The target is a subtilisin inhibitor-like protein from asterids.

Target sequence: MAEKNKEKELSEESPMEPLNIIGFPGHATGKTSWAEVVGLTAEEAERKIKEEMAGVQIQIVPQDAFVTMDYQSNRVRIFVDSSGKVTKPPRIG

Starting binder: QSELEAMKEYYSDKDEYAQYKKATPEQFEIVLNQFISTAENFPELRGIIKENVEYAYYKLDEKVKKTGNPEYEKLREIAFYWILAQ

Co-folded model of the target and the binder:
Amino acid sequence: MAEKNKEKELSEESPMEPLNIIGFPGHATGKTSWAEVVGLTAEEAERKIKEEMAGVQIQIVPQDAFVTMDYQSNRVRIFVDSSGKVTKPPRIG
Amino acid sequence: QSELEAMKEYYSDKDEYAQYKKATPEQFEIVLNQFISTAENFPELRGIIKENVEYAYYKLDEKVKKTGNPEYEKLREIAFYWILAQ
């Protein structure tokens, strides 16, 4: 685990309770990029990412557009070609 | 802490550096200001941010040599002296 922050589900647990904090710890599972959506449409990629990261801000970006170099923990940019297909793994930032 | 590790990973990835080839002085200025601010707010990132500013400096130097444009030259100096201060 050190523990790599791999994705875990609640490996844990499951509720019952209090709902503990588990916290929907989605982000806390450490996943920061989505190589599996390369080649999909932006809509398909957005849907997959939103399933895994509630509240995420999705930004669809033409692959050649200039982007800022700030880091935002709740943003995922999806770079697309002229056909609307994802050209590289989207990542948090 | 986990966010800090994610930021280190983000700034280690050089994919967006290809955009510097066509970057205007205004775009370089935005990027430099963001790097400098990040290093100020997160001292633990200073090393990886310095690498990012060094790459921007190299690309600014290419722009100055190719174009002679004083706006790139001003930004190159800003990057240079910031790098030296780290």

All structures here are modelled, and every effect on binding is a computed estimate that no experiment has tested.

## Mutant 1: Y10V and E16W

The binder's Tyr10 lies against target Asp70, Tyr71, Arg91 and Gly93 and hydrogen-bonds to the Asp70 backbone. Its Glu16 touches target Met69 and forms salt bridges with Lys88 and Arg91. What do Y10V and E16W do?

The modelled interaction gets weaker, so the starting binder remains the parent sequence. Val10 reaches only Tyr71, while Trp16 trades the salt bridges for packing against target Val67, Met69 and Phe79. Valine is probably too short, though the two effects cannot be separated.

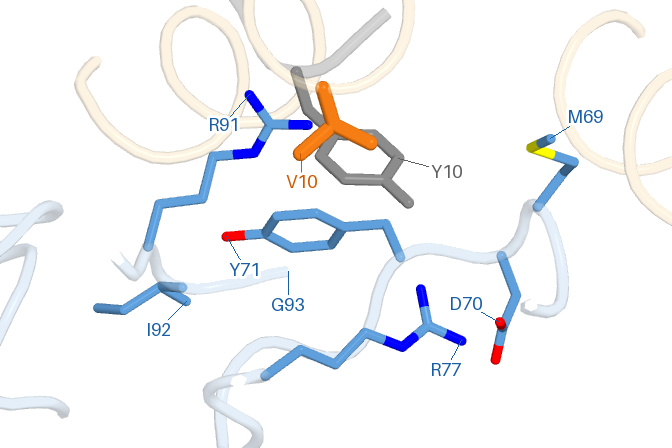
Y10V, with the old side chain gray, the new one orange, and target residues including Asp70, Tyr71 and Arg91 blue. Each close-up shows one of several predicted models, with close polar atoms joined by dashes; the text counts only contacts that most of the models share.

## Mutant 2: Y10I

How does Y10I fare alone, replacing the ring that links the binder's first helix to target Asp70, Tyr71, Arg91 and Gly93?

It brings a large predicted loss. Ile10 touches only Arg91, and binder Tyr11 loses its hold on Tyr71. A short, branched side chain apparently cannot span these target loops.

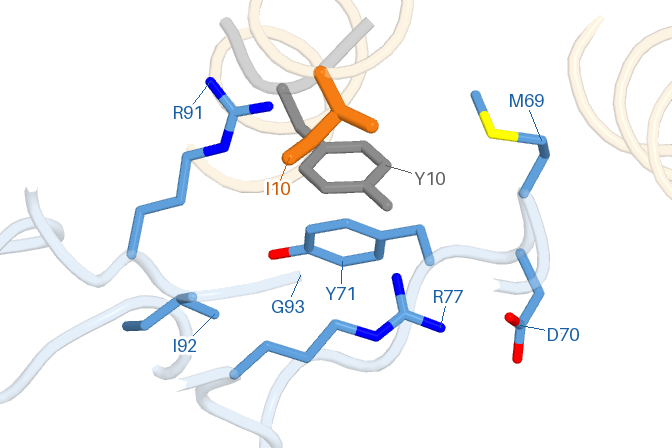
Y10I among target Asp70, Tyr71, Arg91 and Gly93.

## Mutant 3: Y10D and E16W

Y10D puts an acid where binder Tyr10 meets target Asp70 and Arg91, and E16W removes the one paired with Lys88 and Arg91. What follows?

The mutant is far less likely to bind, by the model, which finds no reliable placement for it. Losing the ring and bringing negative charge near Asp70 are plausible causes.

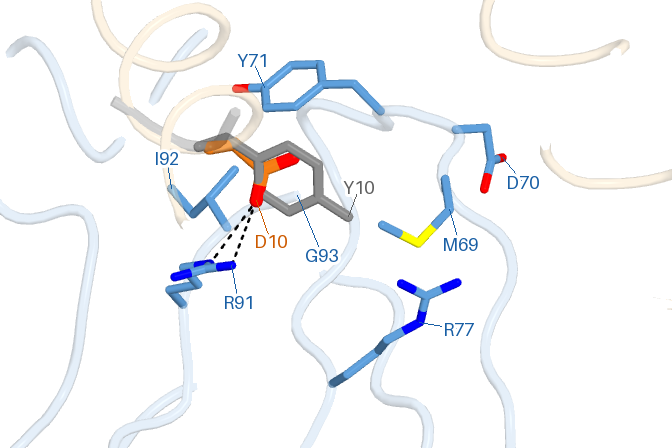
Y10D with target Asp70, Tyr71 and Arg91.

## Mutant 4: M7K and Q19G

Binder Met7 rests on target Tyr71, while binder Gln19 touches target Phe66 and hydrogen-bonds to the Val67 backbone. What comes of M7K with Q19G?

The pair is predicted to destabilize the complex greatly, and no trustworthy bound arrangement emerges. Lysine adds charge at a nonpolar contact, while glycine removes a side chain and tends to loosen helices. Either could be responsible.

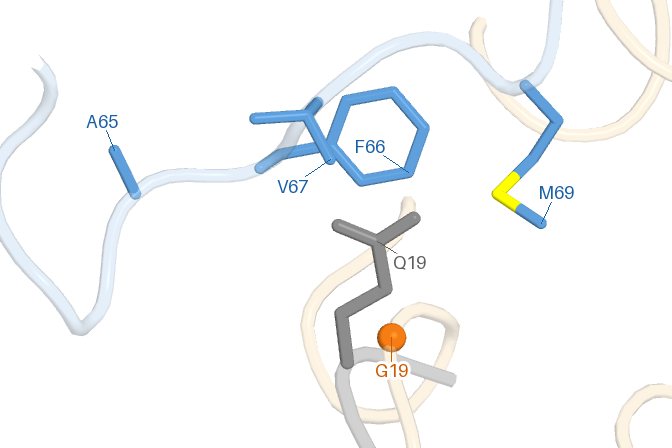
Q19G laid onto the earlier design's pose, beside target Phe66 and Val67.

## Mutant 5: K8R and E16F

Binder Lys8 has no steady target contact, whereas Glu16 touches target Met69 and pairs with Lys88 and Arg91. How do K8R and E16F compare?

They give a predicted gain and enter the parent sequence. Phe16 packs against target Val67 and Met69, binder Tyr11 also settles against Met69, and binder Tyr10 hydrogen-bonds to target Arg77. Arg8 makes no steady contact, so nonpolar packing by Phe16 is the likelier cause, though it is not tested alone.

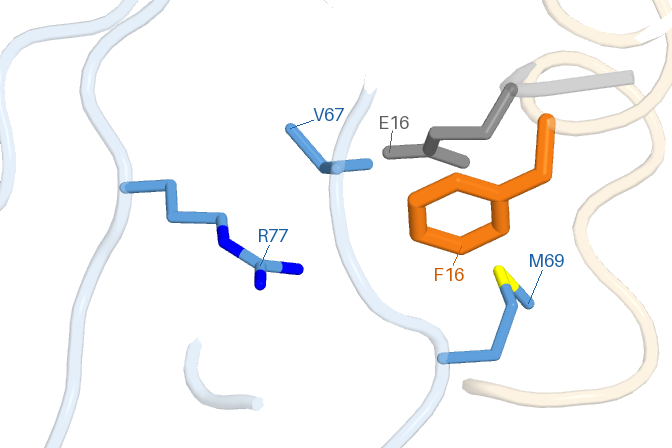
E16F near target Val67, Met69 and Arg77, with the old binder laid onto the new pose.

## Mutant 6: E3W and Q19Y

Binder Glu3 grazes target His27, Tyr71 and Ser73, and binder Gln19 holds target Phe66 and Val67. What happens when E3W and Q19Y make both aromatic?

The modelled interaction becomes much weaker. The binder shifts, Trp3 only brushes Tyr71, and Tyr19 keeps Phe66 but lacks the hydrogen bond to Val67. That bond may help position the binder.

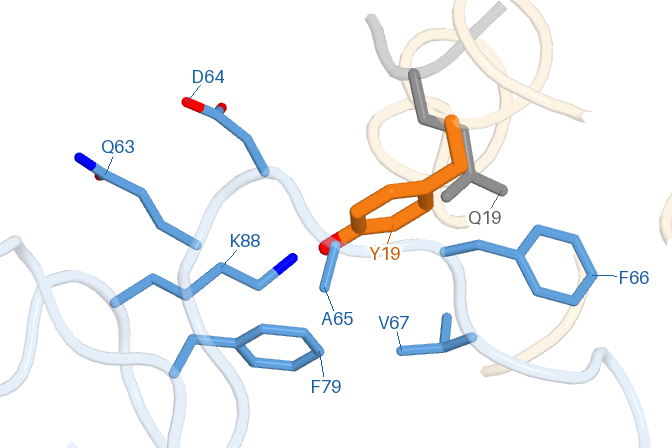
Q19Y with target residues including Phe66 and Val67.

## Mutant 7: Y20D and Q34I

Binder Tyr20 lightly touches target Met69. Binder Gln34 hydrogen-bonds to that residue's backbone and lies against it and Asp70. What is the effect of Y20D with Q34I?

This mutant is inferior by the score. Asp20 has no steady contact, Ile34 touches target Thr68 and Asp70, and binder Phe16 leaves target Val67. Isoleucine's side chain cannot hydrogen-bond, which may explain part of the loss.

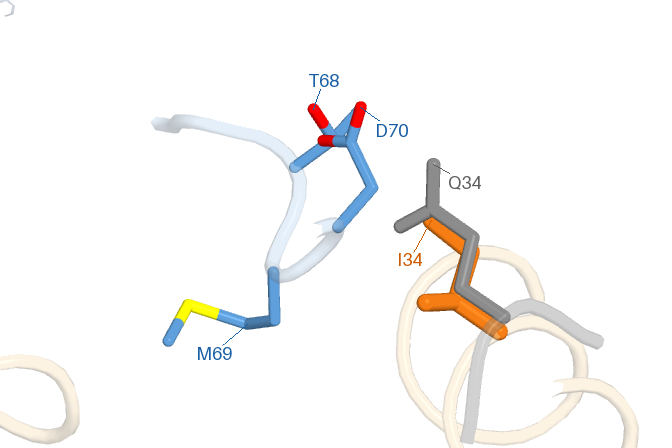
Q34I beside target Thr68, Met69 and Asp70.

## Mutant 8: Q1H and Q27W

Binder Gln1 has no lasting target contact, and Gln27, in the third helix, leans on target Phe66. Do Q1H and Q27W help or hurt?

The predicted loss is large. His1 stays free, while Trp27 keeps Phe66 and adds a hydrogen bond to the target's Val67 backbone. However, binder Val31 loses Phe66, and binder Tyr11 stops packing against target Met69. The bulky ring may disturb the surrounding fit.

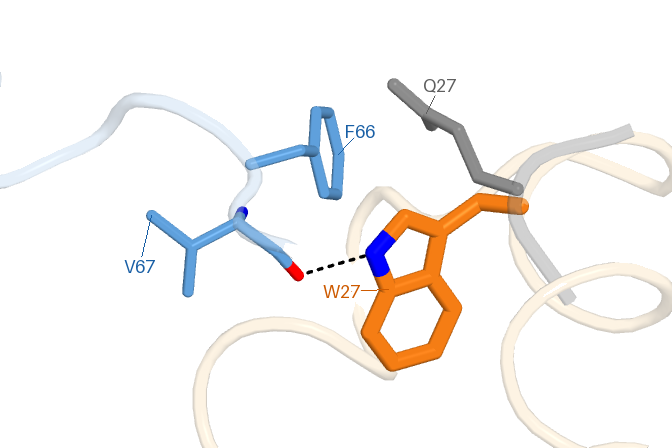
Q27W beside target Phe66 and Val67.

## Mutant 9: Q1K and Q27M

What if Q1K and Q27M instead replace the binder's free Gln1 and the Gln27 that meets target Phe66?

The modelled interaction is essentially unchanged, and neither mutation is kept. Lys1 skims target Gly30 and Thr32, and Met27 maintains the Phe66 contact. A flexible side chain near glutamine's size seems to fit.

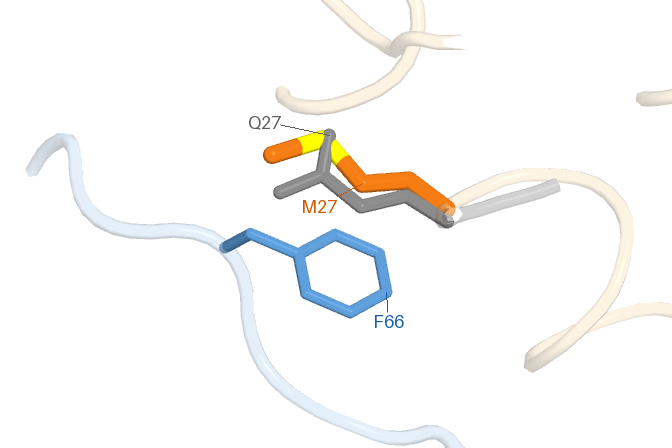
Q27M against target Phe66.

## Mutant 10: Y10R and F16E

Binder Tyr10 now contacts target Asp70, Tyr71, Arg77 and Gly93, while binder Phe16 covers target Val67 and Met69. What results from charging both with Y10R and F16E?

Binding becomes far less likely, by the model. Arg10 touches Tyr71 and hydrogen-bonds to the target backbone at Thr68 and Asp70, but sits near target Arg75 and Arg77. Glu16 scarcely reaches target Met69 and Lys88. Lost aromatic packing probably matters, perhaps along with charge repulsion.

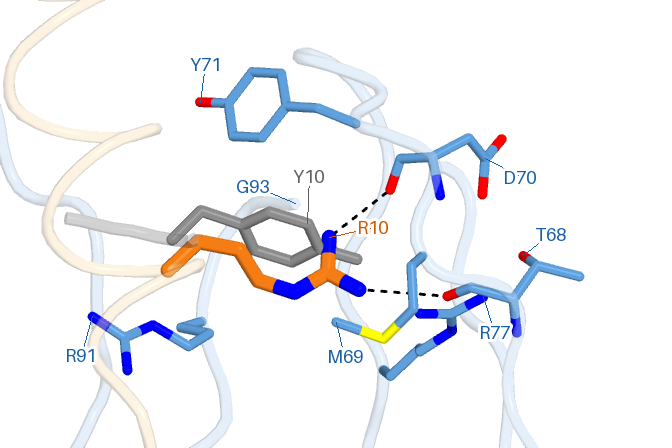
Y10R among target Thr68, Asp70, Tyr71 and Arg77.

## Mutant 11: D13E and Q27Y

Binder Asp13 forms a salt bridge with target Arg91, and binder Gln27 touches target Phe66. Where do D13E and Q27Y lead?

They are predicted to destabilize the complex severely. Glu13 preserves the bridge, and Tyr27 keeps Phe66 while bonding to the target's Val67 backbone. As with tryptophan, binder Val31 and Tyr11 lose packing against target Phe66 and Met69, respectively. The repetition suggests that large rings fit poorly at position 27.

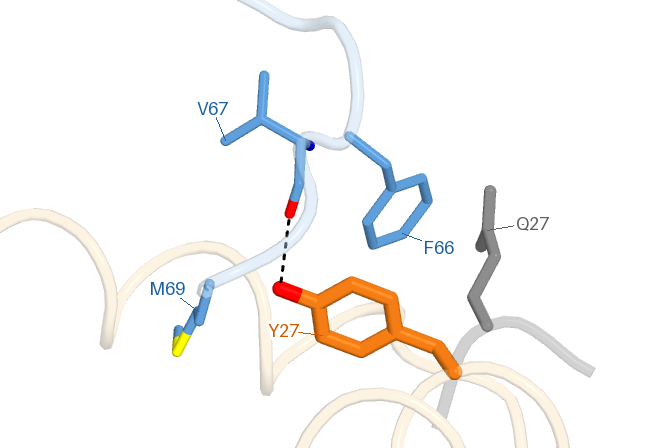
Q27Y with target Phe66, Val67 and Met69.

## Mutant 12: Y20H and V31A

Binder Tyr20 just reaches target Met69, while binder Val31 sits against target Phe66 and Met69. How do Y20H and V31A perform?

The mutant is far inferior by the score. His20 engages target Phe66, Val67 and Met69, but Ala31 loses Met69, binder Phe16 loses Val67, and binder Gln19 loses Phe66. The added contacts apparently cannot make up for the disrupted packing.

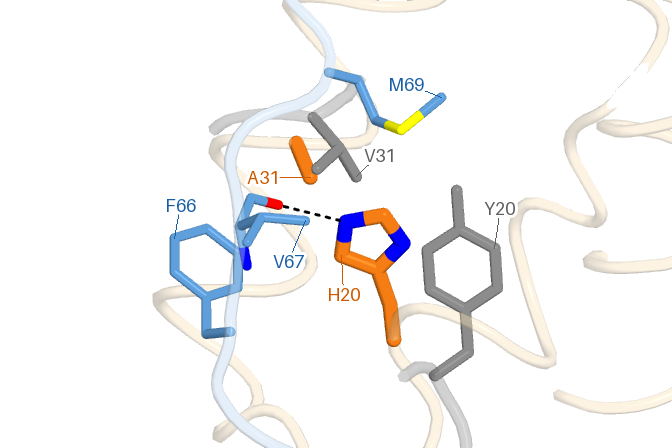
V31A and Y20H around target Phe66, Val67 and Met69.

## Mutant 13: M7L

Binder Met7 lies against target Tyr71. What does the conservative mutation M7L do?

The modelled interaction weakens sharply. Leu7 still touches Tyr71, but binder Tyr11 no longer packs against it. Unbranched, flexible methionine may let both binder residues share that ring.

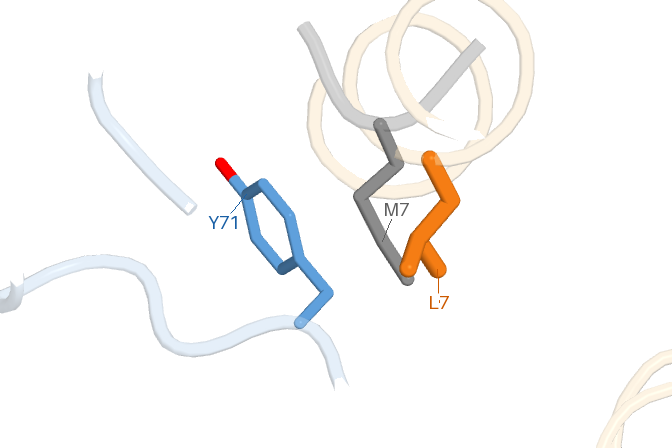
M7L beside target Tyr71.

## Mutant 14: Y10F

Binder Tyr10 rests against target Asp70, Tyr71 and Gly93, hydrogen-bonding to Arg77 and the Asp70 backbone. What happens when Y10F removes its hydroxyl?

The mutation is predicted to stabilize the complex and joins the parent sequence. Phe10 loses both hydrogen bonds but keeps the packing and adds target Met69, while binder Glu3 and Ala6 close onto Tyr71. The ring may seat better without a hydroxyl to accommodate.

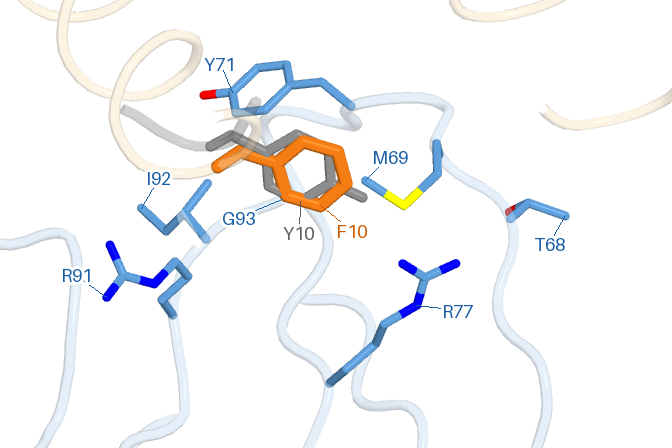
Y10F among target Met69, Tyr71, Arg77 and Gly93.

## Mutant 15: A6V and K74R

Binder Ala6 now touches target Tyr71, while Lys74, in the binder's fifth helix, has no steady target contact. What do A6V and K74R change?

The modelled interaction gets stronger, and both are carried forward. Val6 reaches target Ile92 as well as Tyr71, and binder Gln1 hydrogen-bonds to target Thr32. Arg74 stays unengaged, making valine's added nonpolar surface the probable, though unisolated, cause.

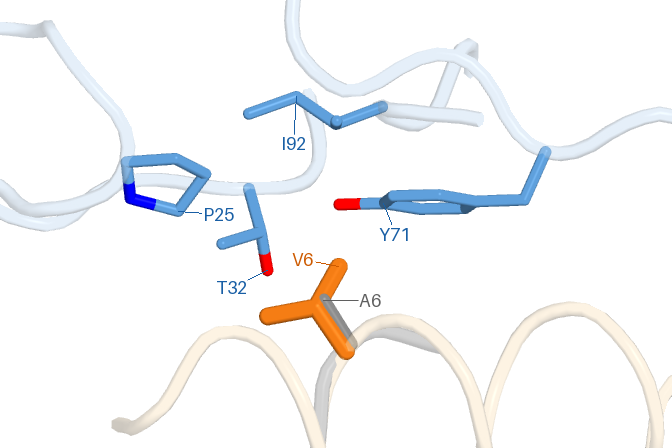
A6V near target Thr32, Tyr71 and Ile92, with the old binder laid onto the new pose.

## Mutant 16: F10K

Binder Phe10 contacts target Met69, Asp70, Tyr71 and Gly93. How does F10K compare?

It is about level by the score, so Phe10 stays. Lys10 lies along Met69 and Tyr71 and hydrogen-bonds to the Asp70 and Gly93 backbones. Its long chain may stand in for the ring, with those bonds offsetting repulsion from target Arg75 and Arg77.

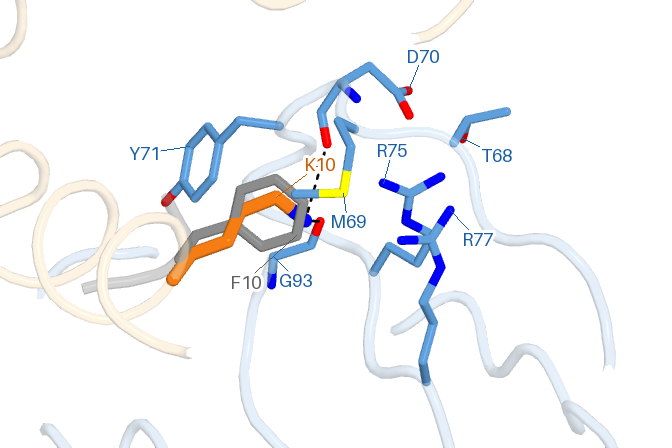
F10K among target Met69, Asp70, Tyr71, Arg75, Arg77 and Gly93.

## Mutant 17: E9D and Q27E

Binder Glu9 forms a salt bridge with target Arg91, and binder Gln27 meets target Phe66. What is expected of E9D with Q27E?

There is no clear predicted gain or loss, and the parent sequence stands. Asp9 hardly reaches Arg91, Glu27 keeps Phe66, and binder Phe16 picks up target Phe79. The bridge may contribute little, or the new packing may compensate.

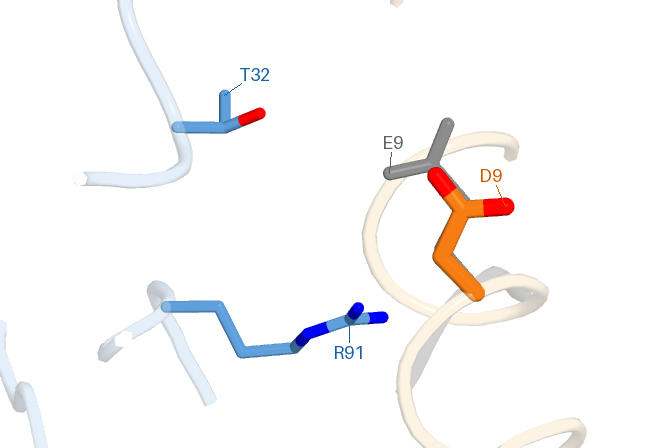
E9D with target Thr32 and Arg91.

## What the predictions favor

The best design carries A6V, K8R, Y10F, E16F and K74R. Its interface is confidently modelled, and it is far superior to the starting binder by the score.

Final sequence: QSELEVMREFYSDKDFYAQYKKATPEQFEIVLNQFISTAENFPELRGIIKENVEYAYYKLDEKVKKTGNPEYERLREIAFYWILAQ

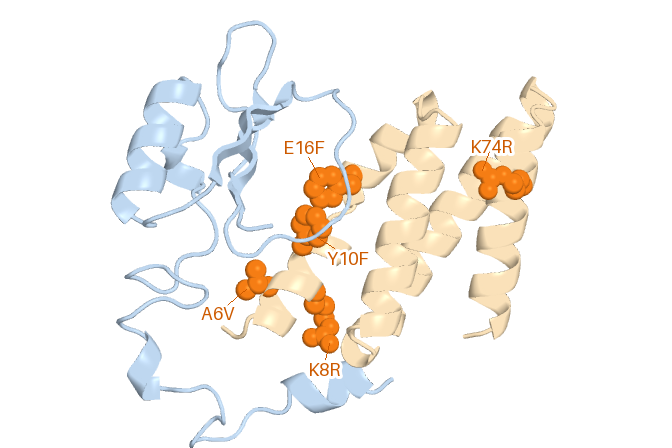
The final complex, with the target pale blue, the binder pale orange, and side chains that differ from the start as orange spheres.

The predictions favor nonpolar packing around the target loop bearing Phe66, Val67, Met69 and Tyr71. On the binder, Val6, Met7, Phe10 and Tyr11 surround target Tyr71, while binder Phe16, Val31 and Phe35 cover target Met69. Binder position 10 appears to need reach, supplied by phenylalanine or about equally by lysine. Binder Tyr11, Gln19 and Gln34 add hydrogen bonds to the loop's backbone, and position 27 suits a flexible, medium-sized side chain.

The models disfavor short or beta-branched residues at binder position 10 and leucine at 7. Paired mutations also argue against large rings at 27, shrinking Val31, and replacing Gln19 or Gln34 with residues that lose their hydrogen bonds to the target backbone.